Designing a nanobody against a Citroniella saccharovorans protein

The target is the cell wall-binding repeat-containing protein of Citroniella saccharovorans.

Target sequence: MAGEDRFETAVKIAKEKFAGRESIFLANGHVFADALVISPVAGLLDMPILLTNADTAPKSLTEYIEEENIKAITAVGGQRMVSDKVLEELTK

Starting nanobody, numbered sequentially: QVQLVESGGGLVQAGASLRLSCAASGSIFDDPYNRLGWYRQAPGKQRELVAAILLIAGGTNYADSVKGRFTISRDRAKNMVYLQMNSLKPEDTAVYYCNFRRIVGRTLEISWGQGTQVTVSS

Backbone model:
Amino acid sequence: MAGEDRFETAVKIAKEKFAGRESIFLANGHVFADALVISPVAGLLDMPILLTNADTAPKSLTEYIEEENIKAITAVGGQRMVSDKVLEELTK
Amino acid sequence: QVQLVESGGGLVQAGASLRLSCAASGSIFDDPYNRLGWYRQAPGKQRELVAAILLIAGGTNYADSVKGRFTISRDRAKNMVYLQMNSLKPEDTAVYYCNFRRIVGRTLEISWGQGTQVTVSS
Repeated sequence: MAGEDRFETAVKIAKEKFAGRESIFLANGHVFADALVISPVAGLLDMPILLTNADTAPKSLTEYIEEENIKAITAVGGQRMVSDKVLEELTK
Repeated sequence: QVQLVESGGGLVQAGASLRLSCAASGSIFDDPYNRLGWYRQAPGKQRELVAAILLIAGGTNYADSVKGRFTISRDRAKNMVYLQMNSLKPEDTAVYYCNFRRIVGRTLEISWGQGTQVTVSS
């Protein structure tokens, strides 16, 4: 489940382990491994971590946000990791 | 978090017009990325975007199925957004939801209203 489908893997884990959560973290999918999304840290925070490209939101992420009625999405890292363009794209 | 209240729904005949209103509890015109959209959900279907507006810039977009019939507009003084729905068709029957999105720091906040029913009879 590495490489290009890591975004879908994060969504699958979020749906399976964090059903009903309304808040998510958004992290760079090219710097962070899939293991981060199932890490003890995610479990301790009781919030799923979803993955994105630095400048572009993957389709699986946008679908997840709508399907799960997400109300807050917080980008982790600086602009180089998750640019404001991703958050702007998600406002559309 | 901003609270949204929709109004203006009802039962009308095909070809009629309705105007939906979305009232917001706090200022929605305070950031250039603030966006308000109207979504609709018919029974057994997924919720779909109908129309959206960037509240400061004024840029709009519409679903293909409503272009030319629906117009989204804003009233900054009243802190309100409207959806004018003309030439209504039975397939426009749905619950209509107001949705507000804004970026605060590094967080995208999303607010939904409770919905207003629009029913178009043939």

All structures and outcomes here are computed, not measured.

What does Ile103Leu + Arg106Ile + Ile110Tyr do to the binder's CDR3 loop? Ile103 rests against the target's Leu87, Glu88 and Thr91, and Ile110 pairs backbones with target Lys71. Arg106 forms a salt bridge with target Asp84 and hydrogen-bonds to the backbone of Ala75, Gly77, Gly78 and Val82.

Result: Predicted binding weakens sharply, and no reliable placement emerges. Isoleucine lacks arginine's charge and side-chain hydrogen bonds, a plausible cause, though the swaps cannot be separated.

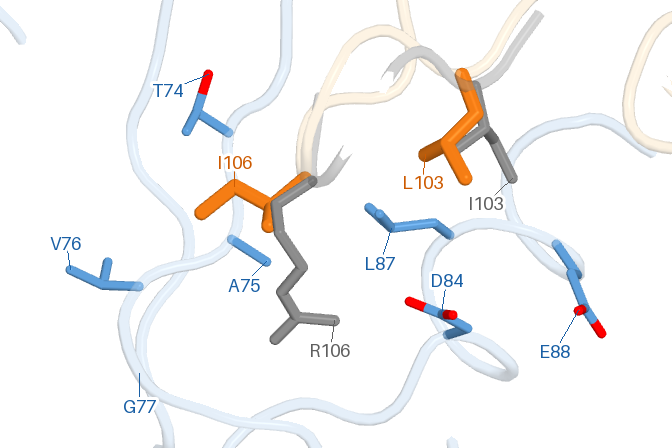
Arg106Ile and Ile103Leu overlaid near target Asp84 and Leu87, with old side chains gray, new ones orange and target residues blue. Dashes in these pictures mark polar contacts in a single prediction; a bond that most other predictions lack is treated as absent in the text.

How about Arg106Pro + Leu108Phe? The binder's Leu108 pairs backbones with target Ile73 and packs against Ile73 and Leu90.

Result: This step is predicted to weaken binding greatly, leaving the pose uncertain. Proline lacks a backbone NH, and phenylalanine may crowd the strand pairing.

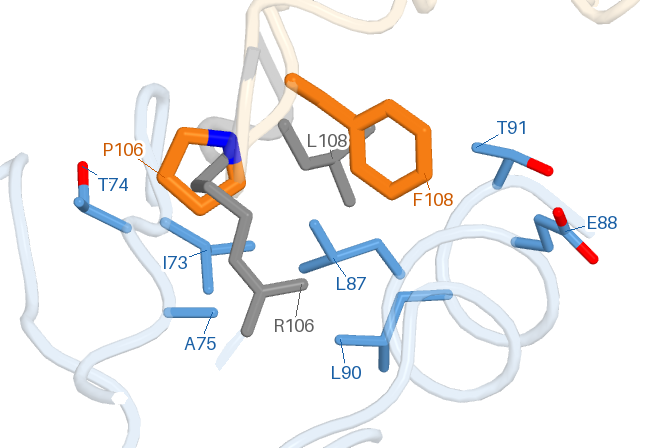
Arg106Pro and Leu108Phe overlaid near target Ile73, Ala75 and Leu90.

What follows from Asp30Gly + Pro32Lys in CDR1 and Val104Ile in CDR3? None of these residues touches the target steadily.

Result: The swaps are predicted to strengthen binding and become part of the running best. The new residues make no steady contact either, so contacts do not explain the gain.

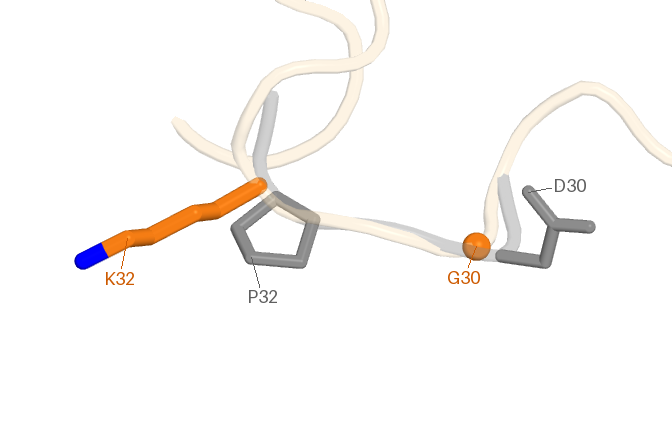
Asp30Gly and Pro32Lys, with no target residue close enough to draw.

What about Arg35Thr + Leu108Phe? Arg35, in CDR1, lies against the target's Thr91 and Lys92 and hydrogen-bonds to their backbone, while Leu108 pairs with target Ile73.

Result: Modelled binding is much weaker, and the nanobody shifts. Thr35 now meets target Leu44 and Leu45, and Phe108 meets target Pro40, suggesting that the pair no longer suits the original site.

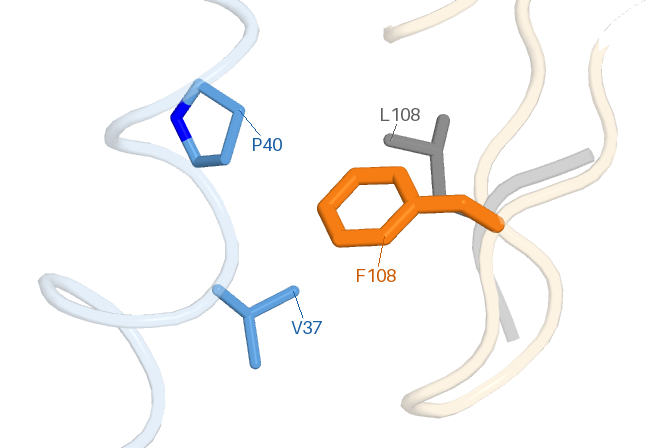
Leu108Phe in an overlay near target Val37 and Pro40.

How does Leu108Asp + Ile110Ala fare? The old side chains cover the target's Ile73, Leu90 and Lys71.

Result: A large loss of binding is predicted, with no dependable pose. Charge beside nonpolar residues is probably costly, and alanine offers little packing.

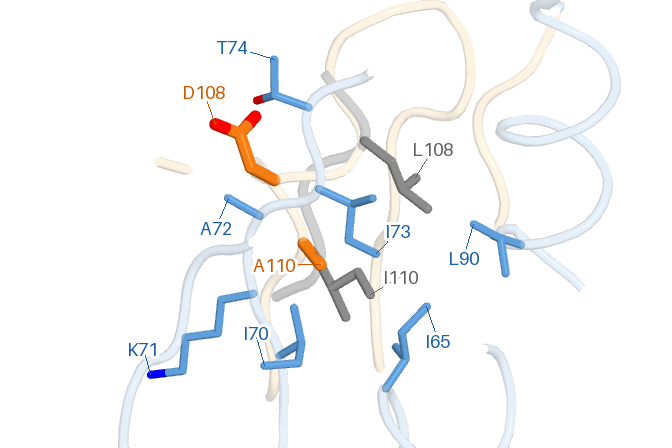
Leu108Asp and Ile110Ala overlaid near target Lys71, Ile73 and Leu90.

And Arg101His + Arg106Val? In CDR3, Arg101 hydrogen-bonds to the target's Leu90 backbone and leans on Thr91, while Arg106 reaches target Asp84.

Result: The pair is predicted to weaken binding severely, and the placement is unresolved. Both replacements are shorter and mostly uncharged, so they probably miss the arginines' partners.

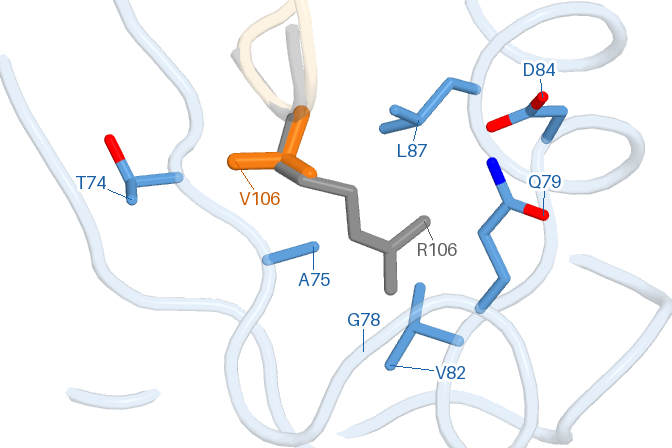
Arg106Val near target Gly78, Val82 and Asp84.

What happens with Leu36Ile in CDR1 + Leu54Arg in CDR2? Neither leucine has a steady target contact.

Result: Predicted binding strengthens, and both swaps join the running best. Arg54 hydrogen-bonds to target Thr91 and the backbone of Glu88 and Thr91, while Ile36 makes no steady contact. Binder Tyr39 also gains target Glu66, and binder Ile110 gains target Ile70. Arginine likely suits the exposed carbonyls at this helix end.

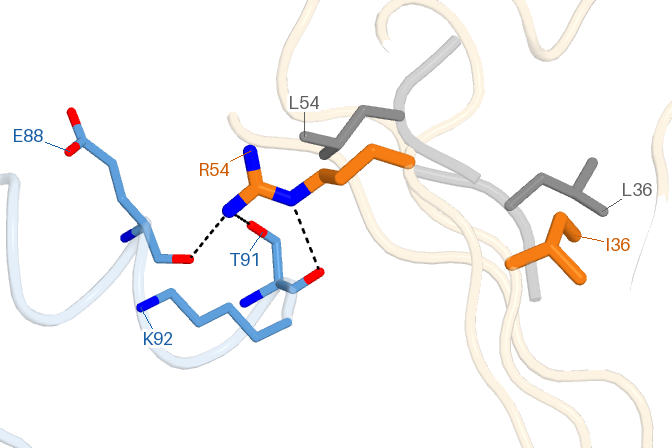
Leu54Arg and Leu36Ile, with target Glu88, Thr91 and Lys92.

Where does Arg101Ile + Arg106Leu + Ile110Tyr lead? The arginines now form salt bridges with target Glu66 and Asp84, respectively, and Ile110 lies against target Ile70 and Lys71.

Result: Binding is predicted to be far weaker, without a trustworthy pose. Nonpolar side chains cannot keep either salt bridge, which may explain it.

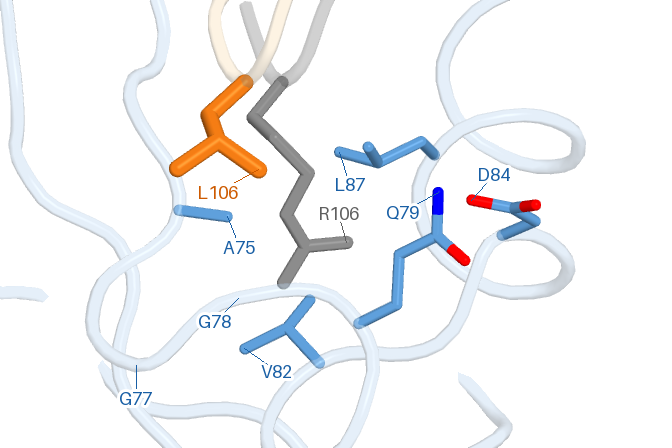
Arg106Leu near target Gly77, Val82 and Asp84.

What of Tyr33Phe + Leu108Pro? Tyr33, in CDR1, packs against and hydrogen-bonds to target Glu88, and Leu108 pairs with target Ile73.

Result: Predicted binding drops steeply, and no clear placement remains. Phenylalanine lacks the hydroxyl and proline the backbone NH, so either could cost a hydrogen bond.

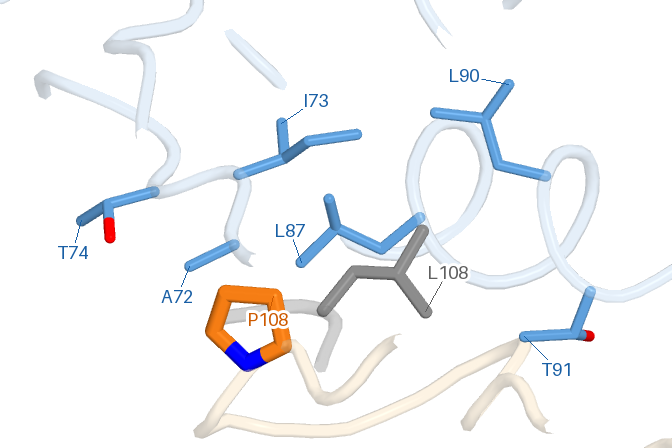
Leu108Pro overlaid near target Ile73 and Leu90.

How does Arg54Tyr + Arg101Tyr + Ile103Val compare? All these binder residues meet target Thr91, with Arg101 also reaching target Glu66.

Result: This step is predicted to weaken binding substantially. Tyr101 still packs on target Thr91 but loses the salt bridge, Tyr54 only grazes target Thr91 and Lys92, and Val103 scarcely reaches target Leu87. Binder Tyr33 also loses its hydrogen bond, suggesting a looser hold on the helix.

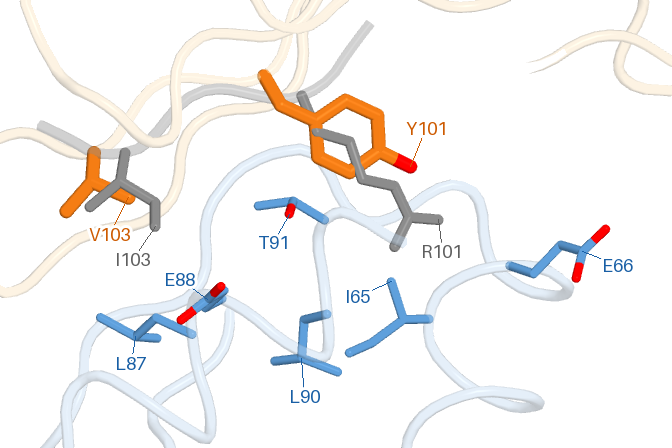
Arg101Tyr and Ile103Val near target Glu66, Leu87 and Thr91.

What does Ile103Leu + Arg106Lys change? Ile103 covers the target's Leu87, Glu88 and Thr91, and Arg106 links target Asp84 with the neighboring loop.

Result: The prediction is weaker binding. Leu103 loses target Glu88, and Lys106 keeps only the backbone pairing with target Ala75. Positive charge alone seems insufficient, since lysine lacks arginine's broad fan of hydrogen-bond donors.

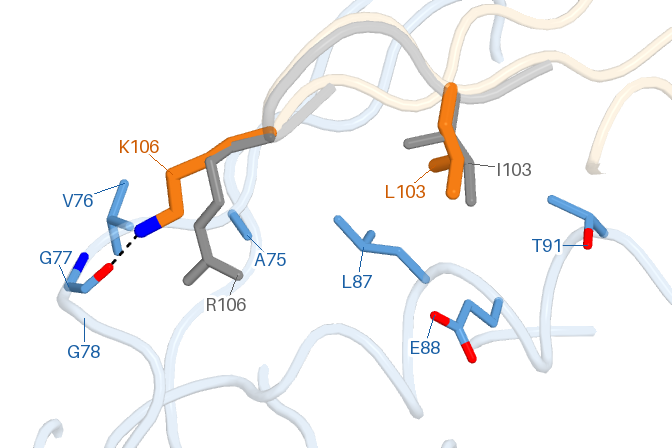
Arg106Lys and Ile103Leu near target Ala75, Gly77 and Leu87.

What comes of Lys32Pro + Ile36Leu + Arg54Leu, each restoring a starting residue? Only Arg54 touches the target steadily, at Glu88 and Thr91.

Result: Reverting is predicted to weaken binding greatly. Leu54 makes no steady contact, and binder Tyr39 loses target Glu66. This supports a role for Arg54 without isolating it.

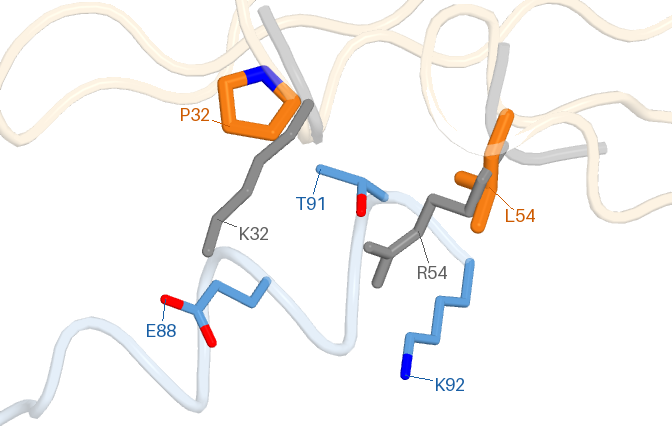
Arg54Leu and Lys32Pro, with target Glu88, Thr91 and Lys92.

What about Ile103Leu + Leu108Asn + Ile110Val? The old residues form a nonpolar row against the target's Leu87, Ile73 and Ile70, among others.

Result: Computed binding falls heavily, with the pose in doubt. Asparagine's amide may fit poorly here, and valine offers less surface.

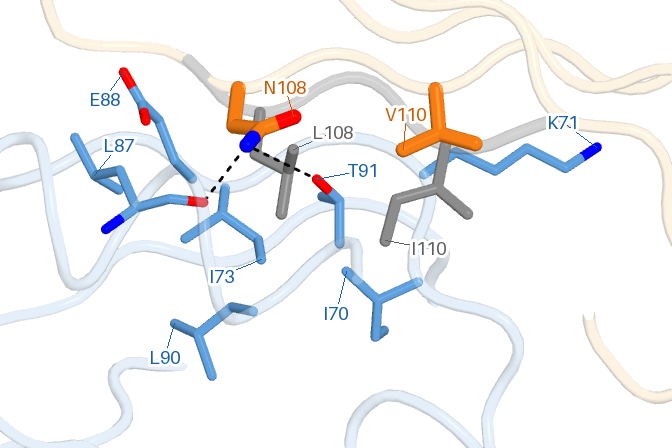
Leu108Asn and Ile110Val near target Ile70, Ile73 and Leu90.

And Arg54Lys + Thr107Tyr + Leu108Thr? Arg54 bonds to target Glu88 and Thr91, CDR3's Thr107 hydrogen-bonds to target Thr74, and Leu108 contacts target Ile73 and Leu90.

Result: These swaps are predicted to weaken binding. Lys54 merely brushes target Glu88, Tyr107 trades its hydrogen bond for packing on target Ala72, and Thr108 keeps target Ile73 but loses Leu90. Binder Tyr33 and Arg35 also lose hydrogen bonds, which the contacts gained elsewhere apparently do not offset.

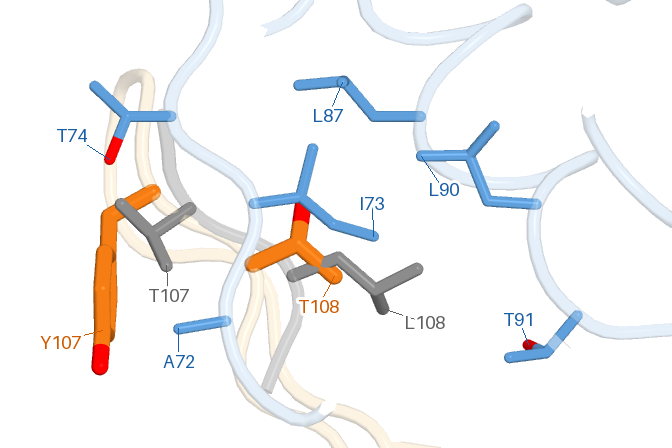
Leu108Thr and Thr107Tyr near target Ala72, Ile73 and Thr74.

How does Asp31Gly + Ile56Arg + Leu108Thr fare? Asp31 in CDR1 and Ile56 in CDR2 have no steady target contacts, while Leu108 sits against target Ile73 and Leu90.

Result: Stronger binding is predicted, making this the running best. Thr108 keeps the Ile73 pairing and Leu90 packing and adds a hydrogen bond to the target's Leu87 backbone. Gly31 and Arg56 make no steady contact, and binder Arg47 gains target Glu66 as binder Tyr39 loses it. Threonine's hydroxyl may help, but its mixed showing suggests that the accompanying swaps matter.

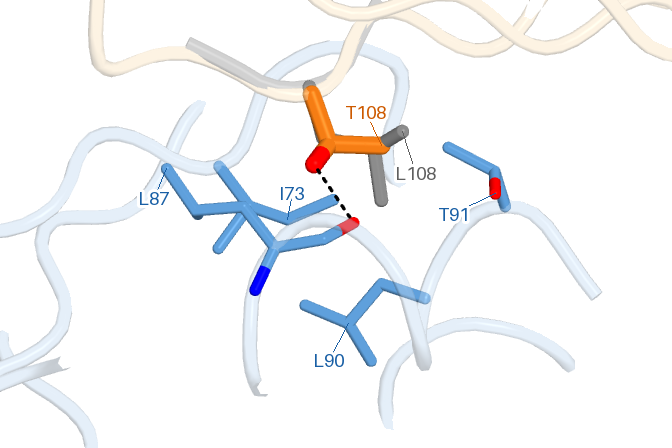
Leu108Thr near target Ile73, Leu87 and Leu90.

What does Tyr33Phe + Arg102Phe + Thr108Ser do? Tyr33 bonds to target Glu88, CDR3's Arg102 lightly touches target Thr91, and Thr108 contacts target Ile73, Leu87 and Leu90.

Result: Predicted binding weakens drastically, with no settled pose. Losing tyrosine's hydroxyl or threonine's methyl could contribute, as could the new ring at position 102.

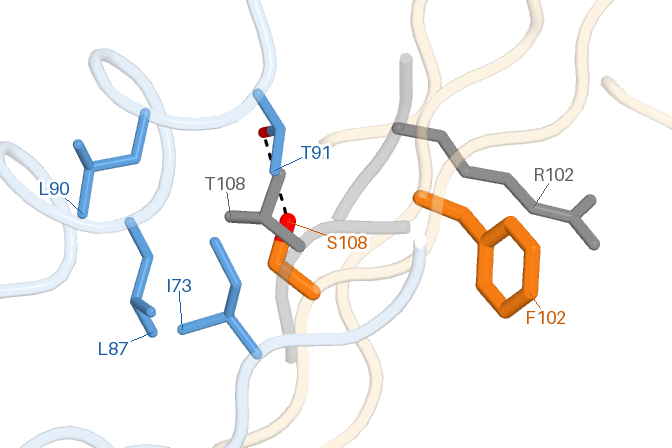
Thr108Ser and Arg102Phe, with target Ile73, Leu90 and Thr91.

What happens with Arg101Tyr + Ile103Val + Arg106Phe? The arginines hold target Glu66 and Asp84, and Ile103 rests on the target helix.

Result: The step is predicted to weaken binding greatly, and the pose changes. Tyr101 moves to target Gln79 and Asp84, Val103 loses steady contact, and Phe106 pairs backbones with target Gly77 and Gly78. Removing the salt bridges probably helps unseat the loop.

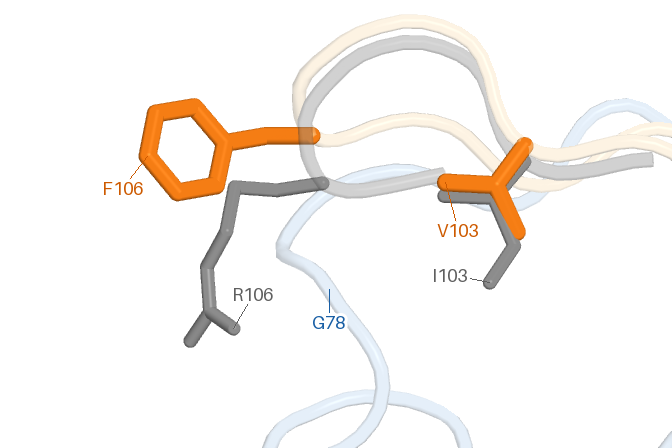
Arg106Phe and Ile103Val in an overlay, with target Gly78.

The best design overall carries Asp30Gly + Asp31Gly + Pro32Lys + Leu36Ile + Leu54Arg + Ile56Arg + Val104Ile + Leu108Thr. It is predicted to bind far more strongly than the start, with a confidently modelled interface.

Final sequence: QVQLVESGGGLVQAGASLRLSCAASGSIFGGKYNRIGWYRQAPGKQRELVAAIRLRAGGTNYADSVKGRFTISRDRAKNMVYLQMNSLKPEDTAVYYCNFRRIIGRTTEISWGQGTQVTVSS

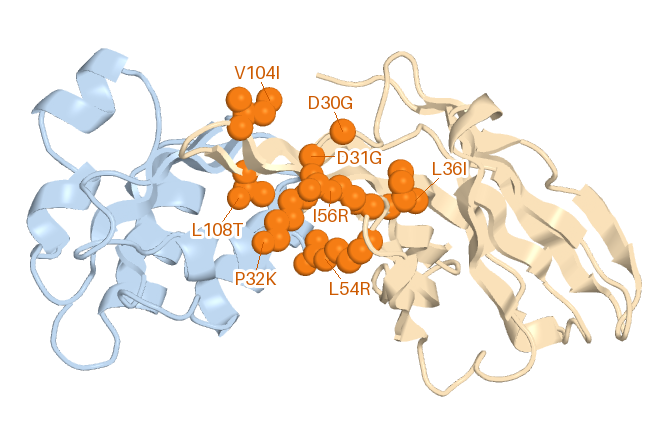
The final complex, with the target pale blue, the binder pale orange and changed side chains as orange spheres.

What does this target want? The predictions favor a CDR3 that pairs backbones with the target strand from Lys71 to Ala75. In the binder, that means arginine at 106 for target Asp84 and its neighboring loop, threonine at 107 for target Thr74, threonine or leucine at 108, and isoleucine at 110. Against the target's Leu87 to Lys92, they favor nonpolar Ile103, the hydroxyl of Tyr33, and long hydrogen-bond donors in Arg35, Arg54 and Arg101, the last also reaching target Glu66.

They disfavor replacing those arginines, even with lysine at 54 or 106, and putting proline, an aromatic ring, aspartate, asparagine or serine at 108. Every step changes several residues, so these preferences remain inferences.